The target is an acylphosphatase from Desulfovibrionaceae, a small enzyme that hydrolyzes acyl phosphates. Its site for the binder is formed mostly by β-strands, with a few adjoining loops, and mixes hydrophobic side chains with histidines and charged residues.

Target sequence: MTKSFHCVVTGKVKGGNFQSWVMDTATNMGLTGWVRYLSDDKAEILLQGEMAQAMRFKRKMRDEAPLPEVQDIEHEIIEHDKSYDGFEMRG

The binder is a 116-residue nanobody (VHH) that starts as: QLQLVESGGGLVQAGGSMRLSCAASGTIDYYWMGWHRQAPGKQRELVAKIVISFPDYDDSVKGRFTISRDNTKNTVYLQMNSLKVEDTAVYYCAAEDIFEGSDPYWGQGTQVTVSS

Predicted starting complex, target first:
């Protein structure tokens, strides 16, 4: 079982470079997984790697993400057999 | 294969309430669960989804509909309040595995008819 840091970010996530920022930032922090849009105001991010780094990623996203305003970031840690070896933008 | 069975549909007066249930044949812990609807002559549209524990709603139903899940019963619910005639549709339960990213599993649907 692999631990995955699953989070949902609320804000104006479309219309900019949010997904590429997430991919670049996660990759630079040694995290794998993916990002996708859920709606115009929500995105879903799944991160694998060191959980301390995933928590740091969440804080960095709140402080530095290229969004007009981050309204909310909720997370939970889940376990599953699937592991990712890179980071993917799923659109 | 996950199988989904919807229930709870029927006839209801405008302004009324109705609760739909979706029973899954196995664990839904790692699934995006959602409700879609299809009115006659229209495309199937997303109404609500719950991503693990995080709900999200189409603007047309915000404040009126509530999605929830009970993983111990492998069941997802849609509470529909303040129903309007335009909510009339066949409502479908959908499930997507969050790790595999595959096509969703679908139920057979339950009819909701809102009369004025």
């Amino acid at each position: 079982m692999t631990k995955s840091f699953h989070c949902v970010v609320t804000g104006k996530v479309k219309g900019g470079n949010f997904q590429s920022w997430v991919m670049d930032t996660a990759t630079n922090m040694g995290l794998t997984g993916w990002v996708r849009y859920l709606s115009d105001d929500k995105a879903e991010i799944l991160l694998q790697g060191e959980m301390a780094q995933a928590m740091r990623f969440k804080r960095k996203m709140r402080d530095e993400a290229p969004l007009p305003e981050v309204q909310d970031i909720e997370h939970e840690i889940i376990e599953h057999d699937k592991s990712y070896d890179g980071f993917e933008m799923r659109g | 294969q996950l199988q989904l069975v919807e229930s709870g549909g029927g006839l209801v007066q405008a302004g009324g309430s109705m609760r739909l249930s979706c029973a899954a044949s196995g664990t839904i812990d790692y699934y995006w669960m959602g409700w879609h609807r299809q009115a006659p002559g229209k495309q199937r549209e997303l109404v609500a989804k719950i991503v693990i524990s995080f709900p999200d709603y189409d603007d047309s139903v915000k404040g009126r509909f509530t999605i929830s899940r009970d993983n111990t019963k492998n069941t997802v619910y849609l509470q529909m309040n303040s129903l309007k005639v335009e909510d009339t549709a066949v409502y479908y339960c959908a499930a997507e595995d969050i790790f595999e990213g595959s096509d969703p599993y679908w139920g057979q649907g339950t009819q909701v008819t809102v009369s004025s």

Residues are numbered sequentially along each chain, not by an antibody scheme. All structures and effects on binding here are a prediction model's estimates, not measured results. Each round mutates the best design so far, called the template.

Round 1 makes Ile98Trp in CDR3, the binder's third recognition loop. The isoleucine lies in light contact with the target's Trp34, Leu46, Ile78, Tyr84 and Arg90. The mutation is predicted to make the binder inferior to the template. The variant cannot be placed reliably on the target, so its contacts are unknown, but an indole may be too large for this space.

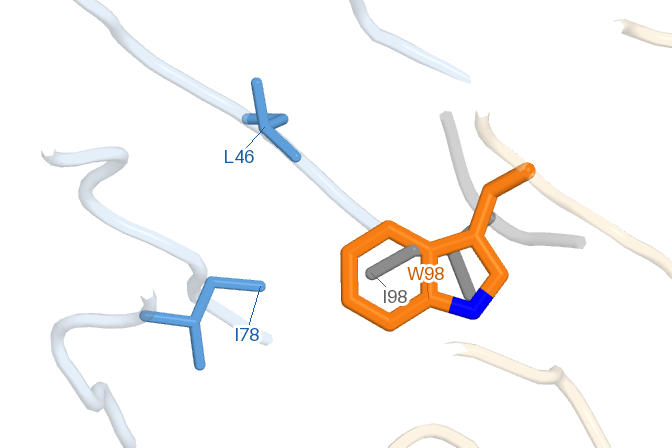
Ile98Trp laid onto the template's pose near target Leu46 and Ile78, with the old side chain gray, the new one orange and target residues blue. Only one of the repeated predictions is pictured each time, with dashes for its possible hydrogen bonds; the discussion ignores those that don't recur across predictions.

Round 2 tries Phe99Tyr. This CDR3 phenylalanine nestles among the target's Ser4, Leu46, Ile78, His80, Lys82 and Tyr84, and its backbone hydrogen-bonds to Tyr84. Against the template, the computed outcome is negative for binding. No dependable complex emerges. Tyrosine adds only a hydroxyl, which may be costly to bury in a partly hydrophobic pocket.

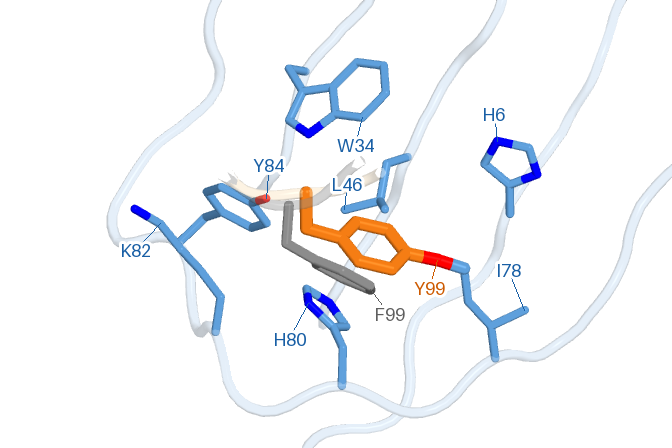
Phe99Tyr among target residues including Leu46, Ile78, His80 and Tyr84.

Round 3 brings Tyr30Arg to CDR1, where the tyrosine rests against target His80. In simulations of the complex, the variant is predicted to bind less favorably than the template. Its position is uncertain, though a flexible, charged chain is plausibly a poor substitute for a flat ring beside histidine.

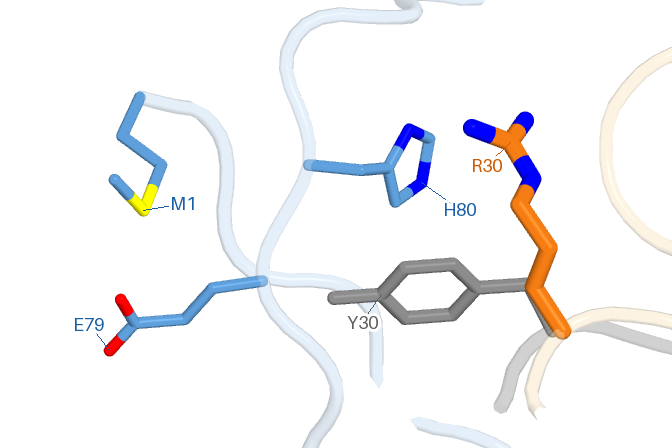
Tyr30Arg with target Met1, Glu79 and His80.

Round 4 makes Asp56Arg in CDR2, replacing an aspartate that lies against target Lys42. The mutation leaves a binder predicted to be weaker. No clear binding mode is found, and a likely difficulty is the positive charge now facing a lysine.

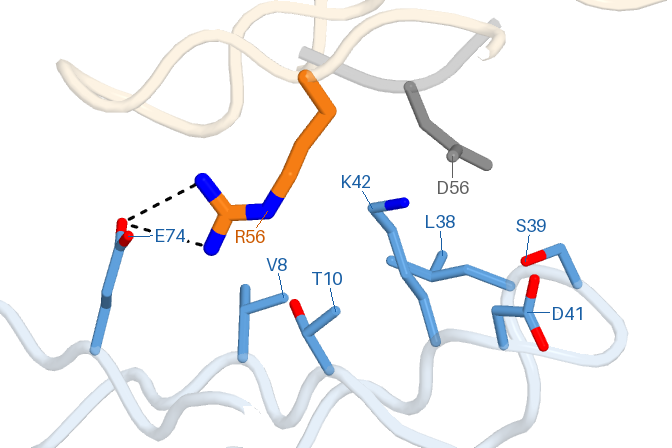
Asp56Arg with target residues including Leu38, Asp41 and Lys42.

Round 5 tests Trp32Thr in CDR1. The tryptophan presses against the target's Arg36 and Glu44 and hydrogen-bonds to the latter. The variant is expected to bind less tightly than the template. Its contacts cannot be assigned, but threonine's hydroxyl may sit too close to the backbone to reach Glu44.

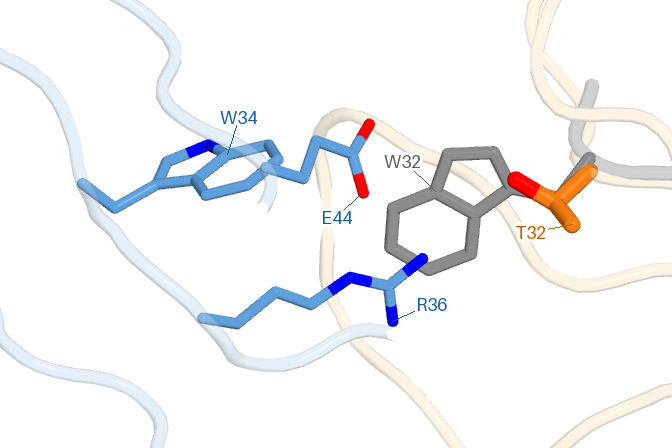
Trp32Thr with target Trp34, Arg36 and Glu44.

Round 6 makes Glu100Asp in CDR3, where the glutamate only grazes target Lys82. Taken on its own, the mutation appears in the model to disfavor binding. The variant has no trustworthy placement. A shorter side chain might hold the charge farther from the lysine, although so faint a contact hardly explains the result.

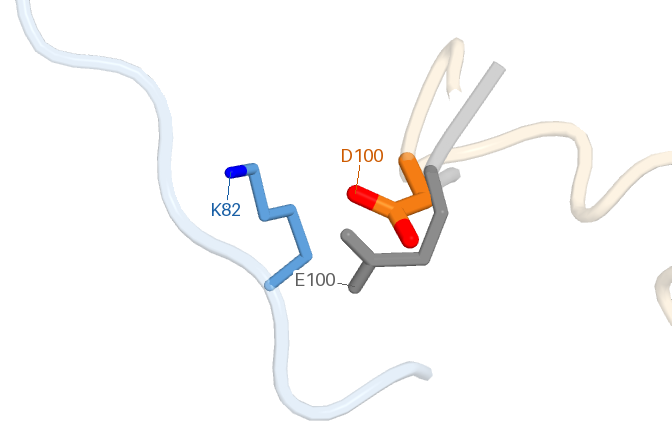
Glu100Asp beside target Lys82.

Round 7 combines Ser53Thr+Phe99Met. The CDR2 serine hydrogen-bonds to target Glu76, while the phenylalanine occupies the pocket around target Leu46, Ile78 and Tyr84. For binding, the pair is predicted to be inferior to the template. The complex is poorly defined. Threonine's methyl could disturb the hydrogen bond, or methionine could fill the pocket less well than a ring, and the two effects cannot be separated.

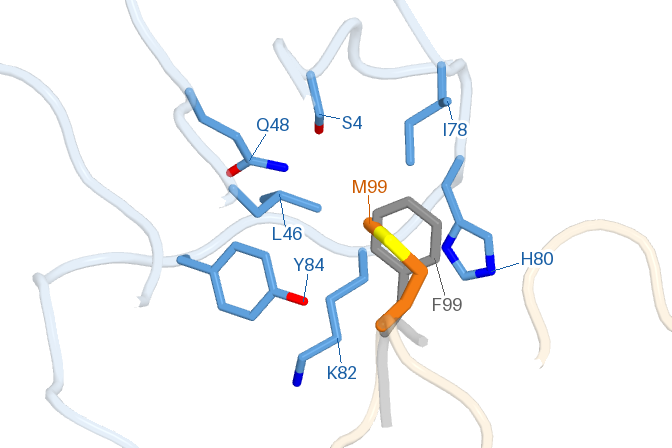
Phe99Met among target residues including Leu46, Ile78, His80 and Tyr84.

Round 8 revisits the aspartate next to target Lys42 with Asp56Thr. The computed effect on binding, relative to the template, is negative. Again the geometry is unresolved. Since both a neutral and a positive replacement fall short, the negative charge near the lysine probably matters.

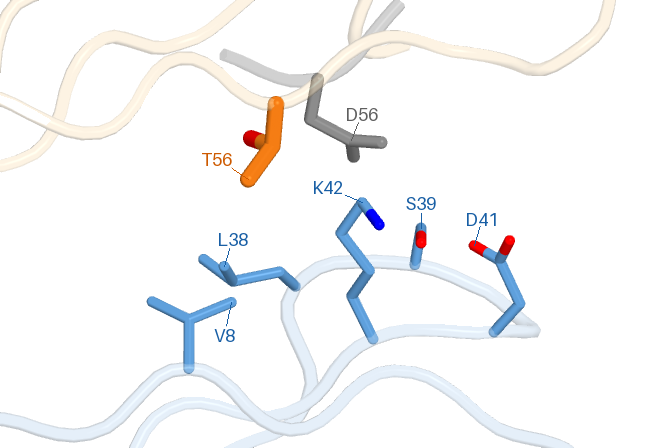
Asp56Thr with target Val8, Leu38, Ser39, Asp41 and Lys42.

Round 9 introduces Ile52Gln in CDR2, where the isoleucine leans on the target's His6 and Glu76. The variant's modelled binding is less favorable than the template's. It adopts no convincing orientation, perhaps because a flexible, polar glutamine covers these strands less well than a compact hydrocarbon. The starting design is still the template.

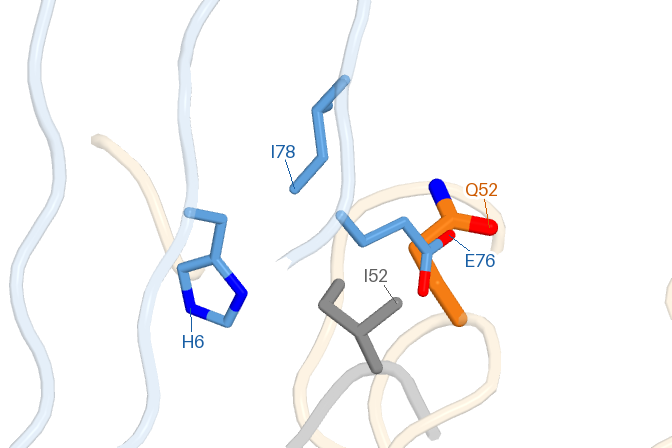
Ile52Gln with target His6, Glu76 and Ile78.

Round 10 makes Gly101Gln in CDR3, where the glycine just brushes target Arg90. The mutation leaves a binder predicted to be stronger. Glutamine now lies against the arginine, presumably adding contact surface where there was no side chain. This variant becomes the template.

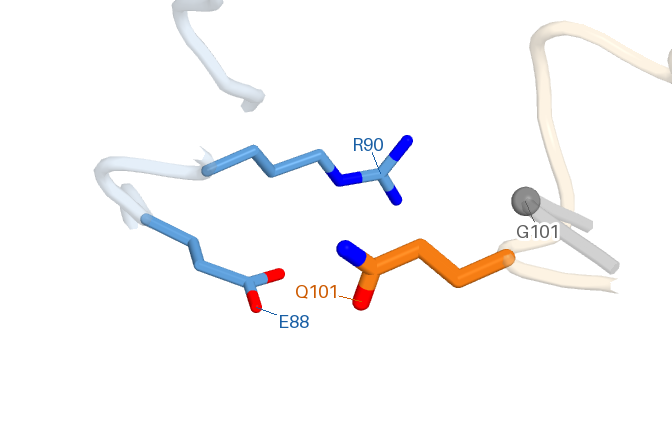
Gly101Gln with target Glu88 and Arg90.

Round 11 pairs Phe54Tyr+Glu100Asp. In the template, the CDR2 phenylalanine covers the target's His6, Val8, Glu74 and His75, and the glutamate lightly meets target Lys82. The variant is expected to bind less tightly than the template. No reliable arrangement is obtained. Glu100Asp is already unfavorable alone in round 6, so the tyrosine's own effect remains open.

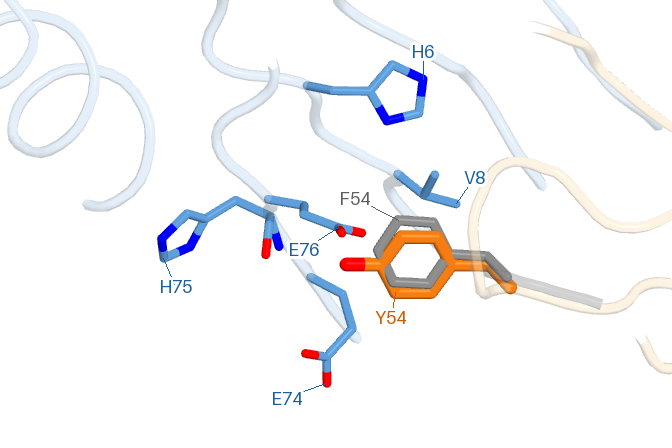
Phe54Tyr with target His6, Val8, Glu74, His75 and Glu76.

Round 12 joins Trp32Thr+Phe99Tyr. In this template the tryptophan only skims the target's Arg36 and Leu38, while the phenylalanine keeps its pocket and its backbone hydrogen bond to target Tyr84. Taken together, the mutations appear in the model to disfavor binding strongly. The new contacts are indeterminate, but each mutation is unfavorable alone in the starting design, and their costs may add.

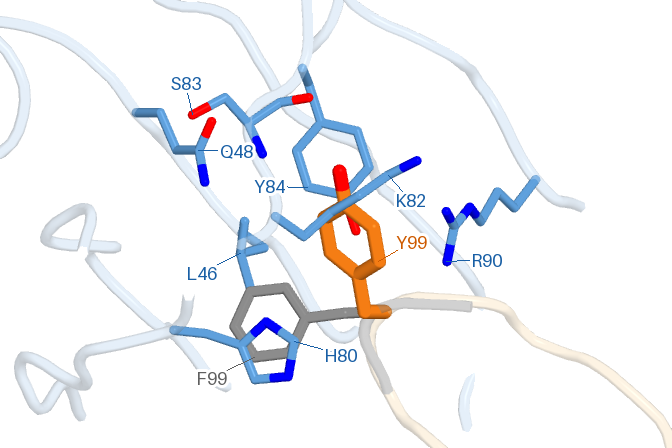
Phe99Tyr laid onto the template's pose, with target residues including Leu46, His80, Lys82 and Tyr84.

Round 13 makes Val51Ser+Glu96Trp. The CDR2 valine sits against the target's Leu38 and Glu44, and the CDR3 glutamate forms a salt bridge with target Arg36. The pair is predicted to make the binder far inferior to the template. It yields no credible complex. Lost hydrophobic packing, a lost charge pair and the bulk of tryptophan could each contribute.

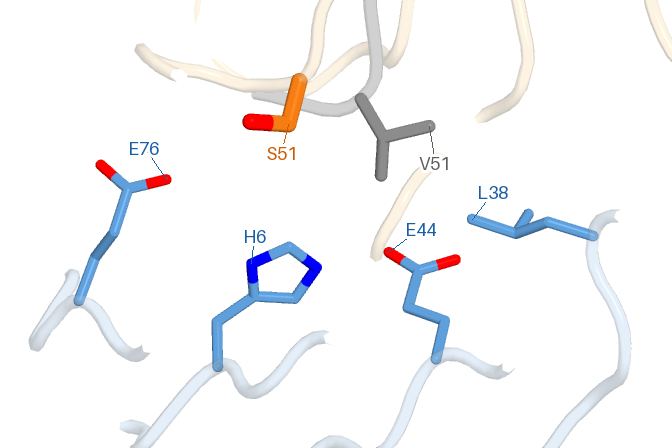
Val51Ser with target His6, Leu38, Glu44 and Glu76.

Round 14 tries Trp32Asn, replacing the tryptophan that is in marginal contact with the target's Arg36 and Leu38. Against the template, the computed outcome is strongly positive for binding. Asparagine hydrogen-bonds to target Glu44. Elsewhere, binder Val51 gains contact with target Val8, binder Ile98 a backbone hydrogen bond to target Trp34, and binder Glu100 a salt bridge with target Lys82. A compact amide may reach Glu44 better than threonine does, while letting the neighboring loops settle closer than tryptophan allows. The mutation joins Gly101Gln in the template.

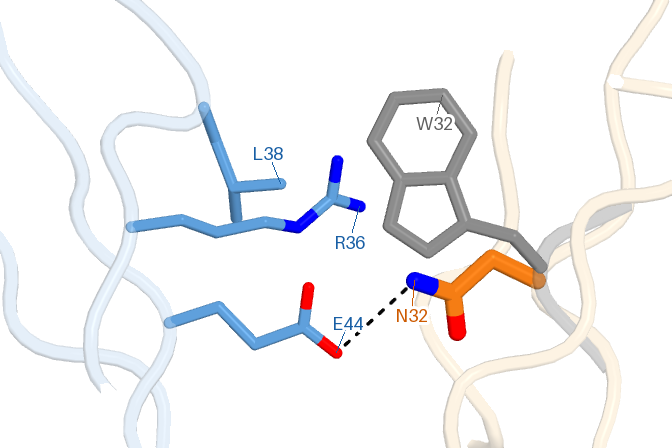
Trp32Asn with target Arg36, Leu38 and Glu44.

Round 15 combines Asp29Ser+Asp97Asn, in CDR1 and CDR3 respectively. Neither aspartate has a lasting contact with the target. In simulations, the variant is predicted to bind more favorably than the template. The new residues make no persistent contact either. Binder Ile52 now reaches target Ile78 and binder Ser53 adds a backbone hydrogen bond to target Glu76, while the bonds just gained by Ile98 and Glu100 disappear. These exchanges do not clearly explain the gain, though removing two negative charges might alter loop shape or ease the approach to the target's glutamates. Both mutations are carried forward, with neither credited alone.

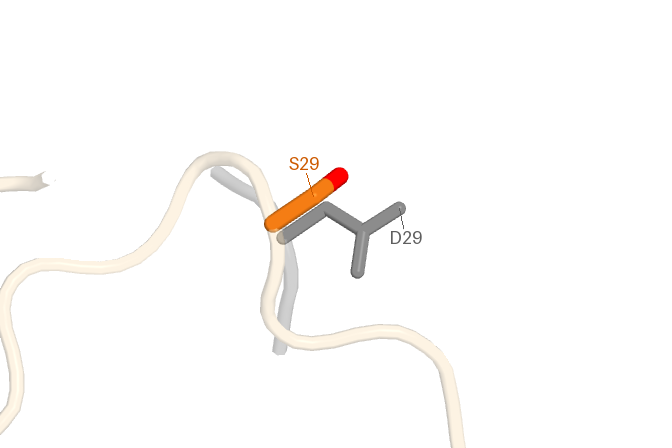
Asp29Ser, with no target residue near enough to be drawn.

Round 16 makes Asn32Tyr+Ser53His. The asparagine hydrogen-bonds to target Glu44, and the serine holds target Glu76 through side-chain and backbone hydrogen bonds. The pair leaves a binder predicted to be much weaker. Tyrosine and histidine each touch and hydrogen-bond to the same glutamate as their predecessors, but the backbone bond is gone. Binder Val51 also loses the target's Val8 and Glu44, and binder Phe54 loses target His6. One or both larger side chains probably prop CDR2 away from the strands, so keeping a hydrogen bond need not preserve the fit around it. The template is unchanged.

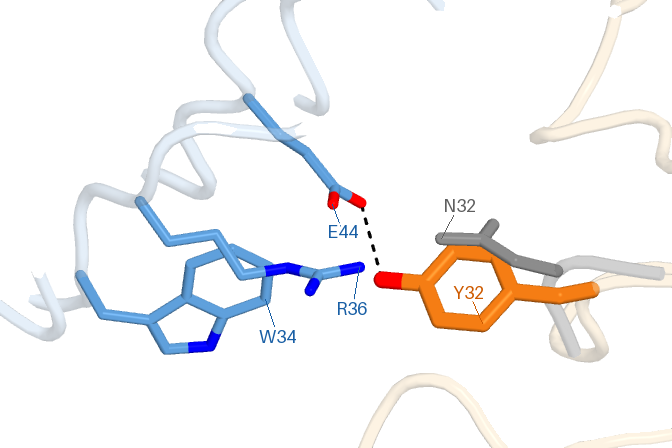
Asn32Tyr with target Trp34, Arg36 and Glu44.

The best design overall is that of round 15, which carries Asp29Ser+Trp32Asn+Asp97Asn+Gly101Gln. It is predicted to bind far better than the starting design, and its interface is modelled with confidence.

Final sequence: QLQLVESGGGLVQAGGSMRLSCAASGTISYYNMGWHRQAPGKQRELVAKIVISFPDYDDSVKGRFTISRDNTKNTVYLQMNSLKVEDTAVYYCAAENIFEQSDPYWGQGTQVTVSS

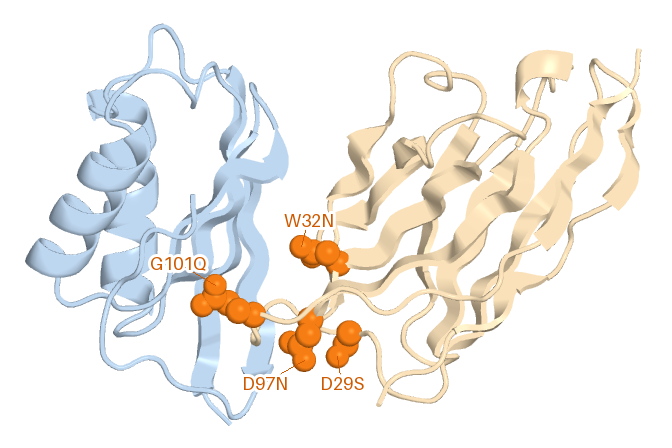
The whole final complex, with the target pale blue, the binder pale orange and the side chains that differ from the start as orange spheres.

For this target, the predictions favor a binder with two areas of nonpolar packing. In CDR3, Phe99 fills the pocket around the target's Leu46, Ile78, His80 and Tyr84. In CDR2, Val51, Ile52 and Phe54 cover the strands around the target's His6, Val8, Leu38 and Glu76. An aromatic ring at binder position 30 adds contact with target His80.

Around these areas, the favored polar residues match their partners in reach and charge. The binder's small Asn32 and Ser53 hydrogen-bond to the target's Glu44 and Glu76, and its acidic Asp56 and Glu96 face the target's Lys42 and Arg36. Binder Gln101 lies along target Arg90 and, in the final complex, hydrogen-bonds to target Glu88. Neutral residues at binder positions 29 and 97 are favored as a pair.

The predictions argue against tryptophan at binder position 98, tyrosine at 99, arginine at 30, glutamine at 52, threonine at 32, a shorter acid at 100 and loss of the acid at 56. The evidence at 51, 53, 54 and 96 is less direct, since these change only alongside other mutations. Enlarging 32 and 53 together is strongly disfavored: opposite the target's glutamates, the modelled preference is for side chains long enough to hydrogen-bond and small enough to leave the neighboring packing intact.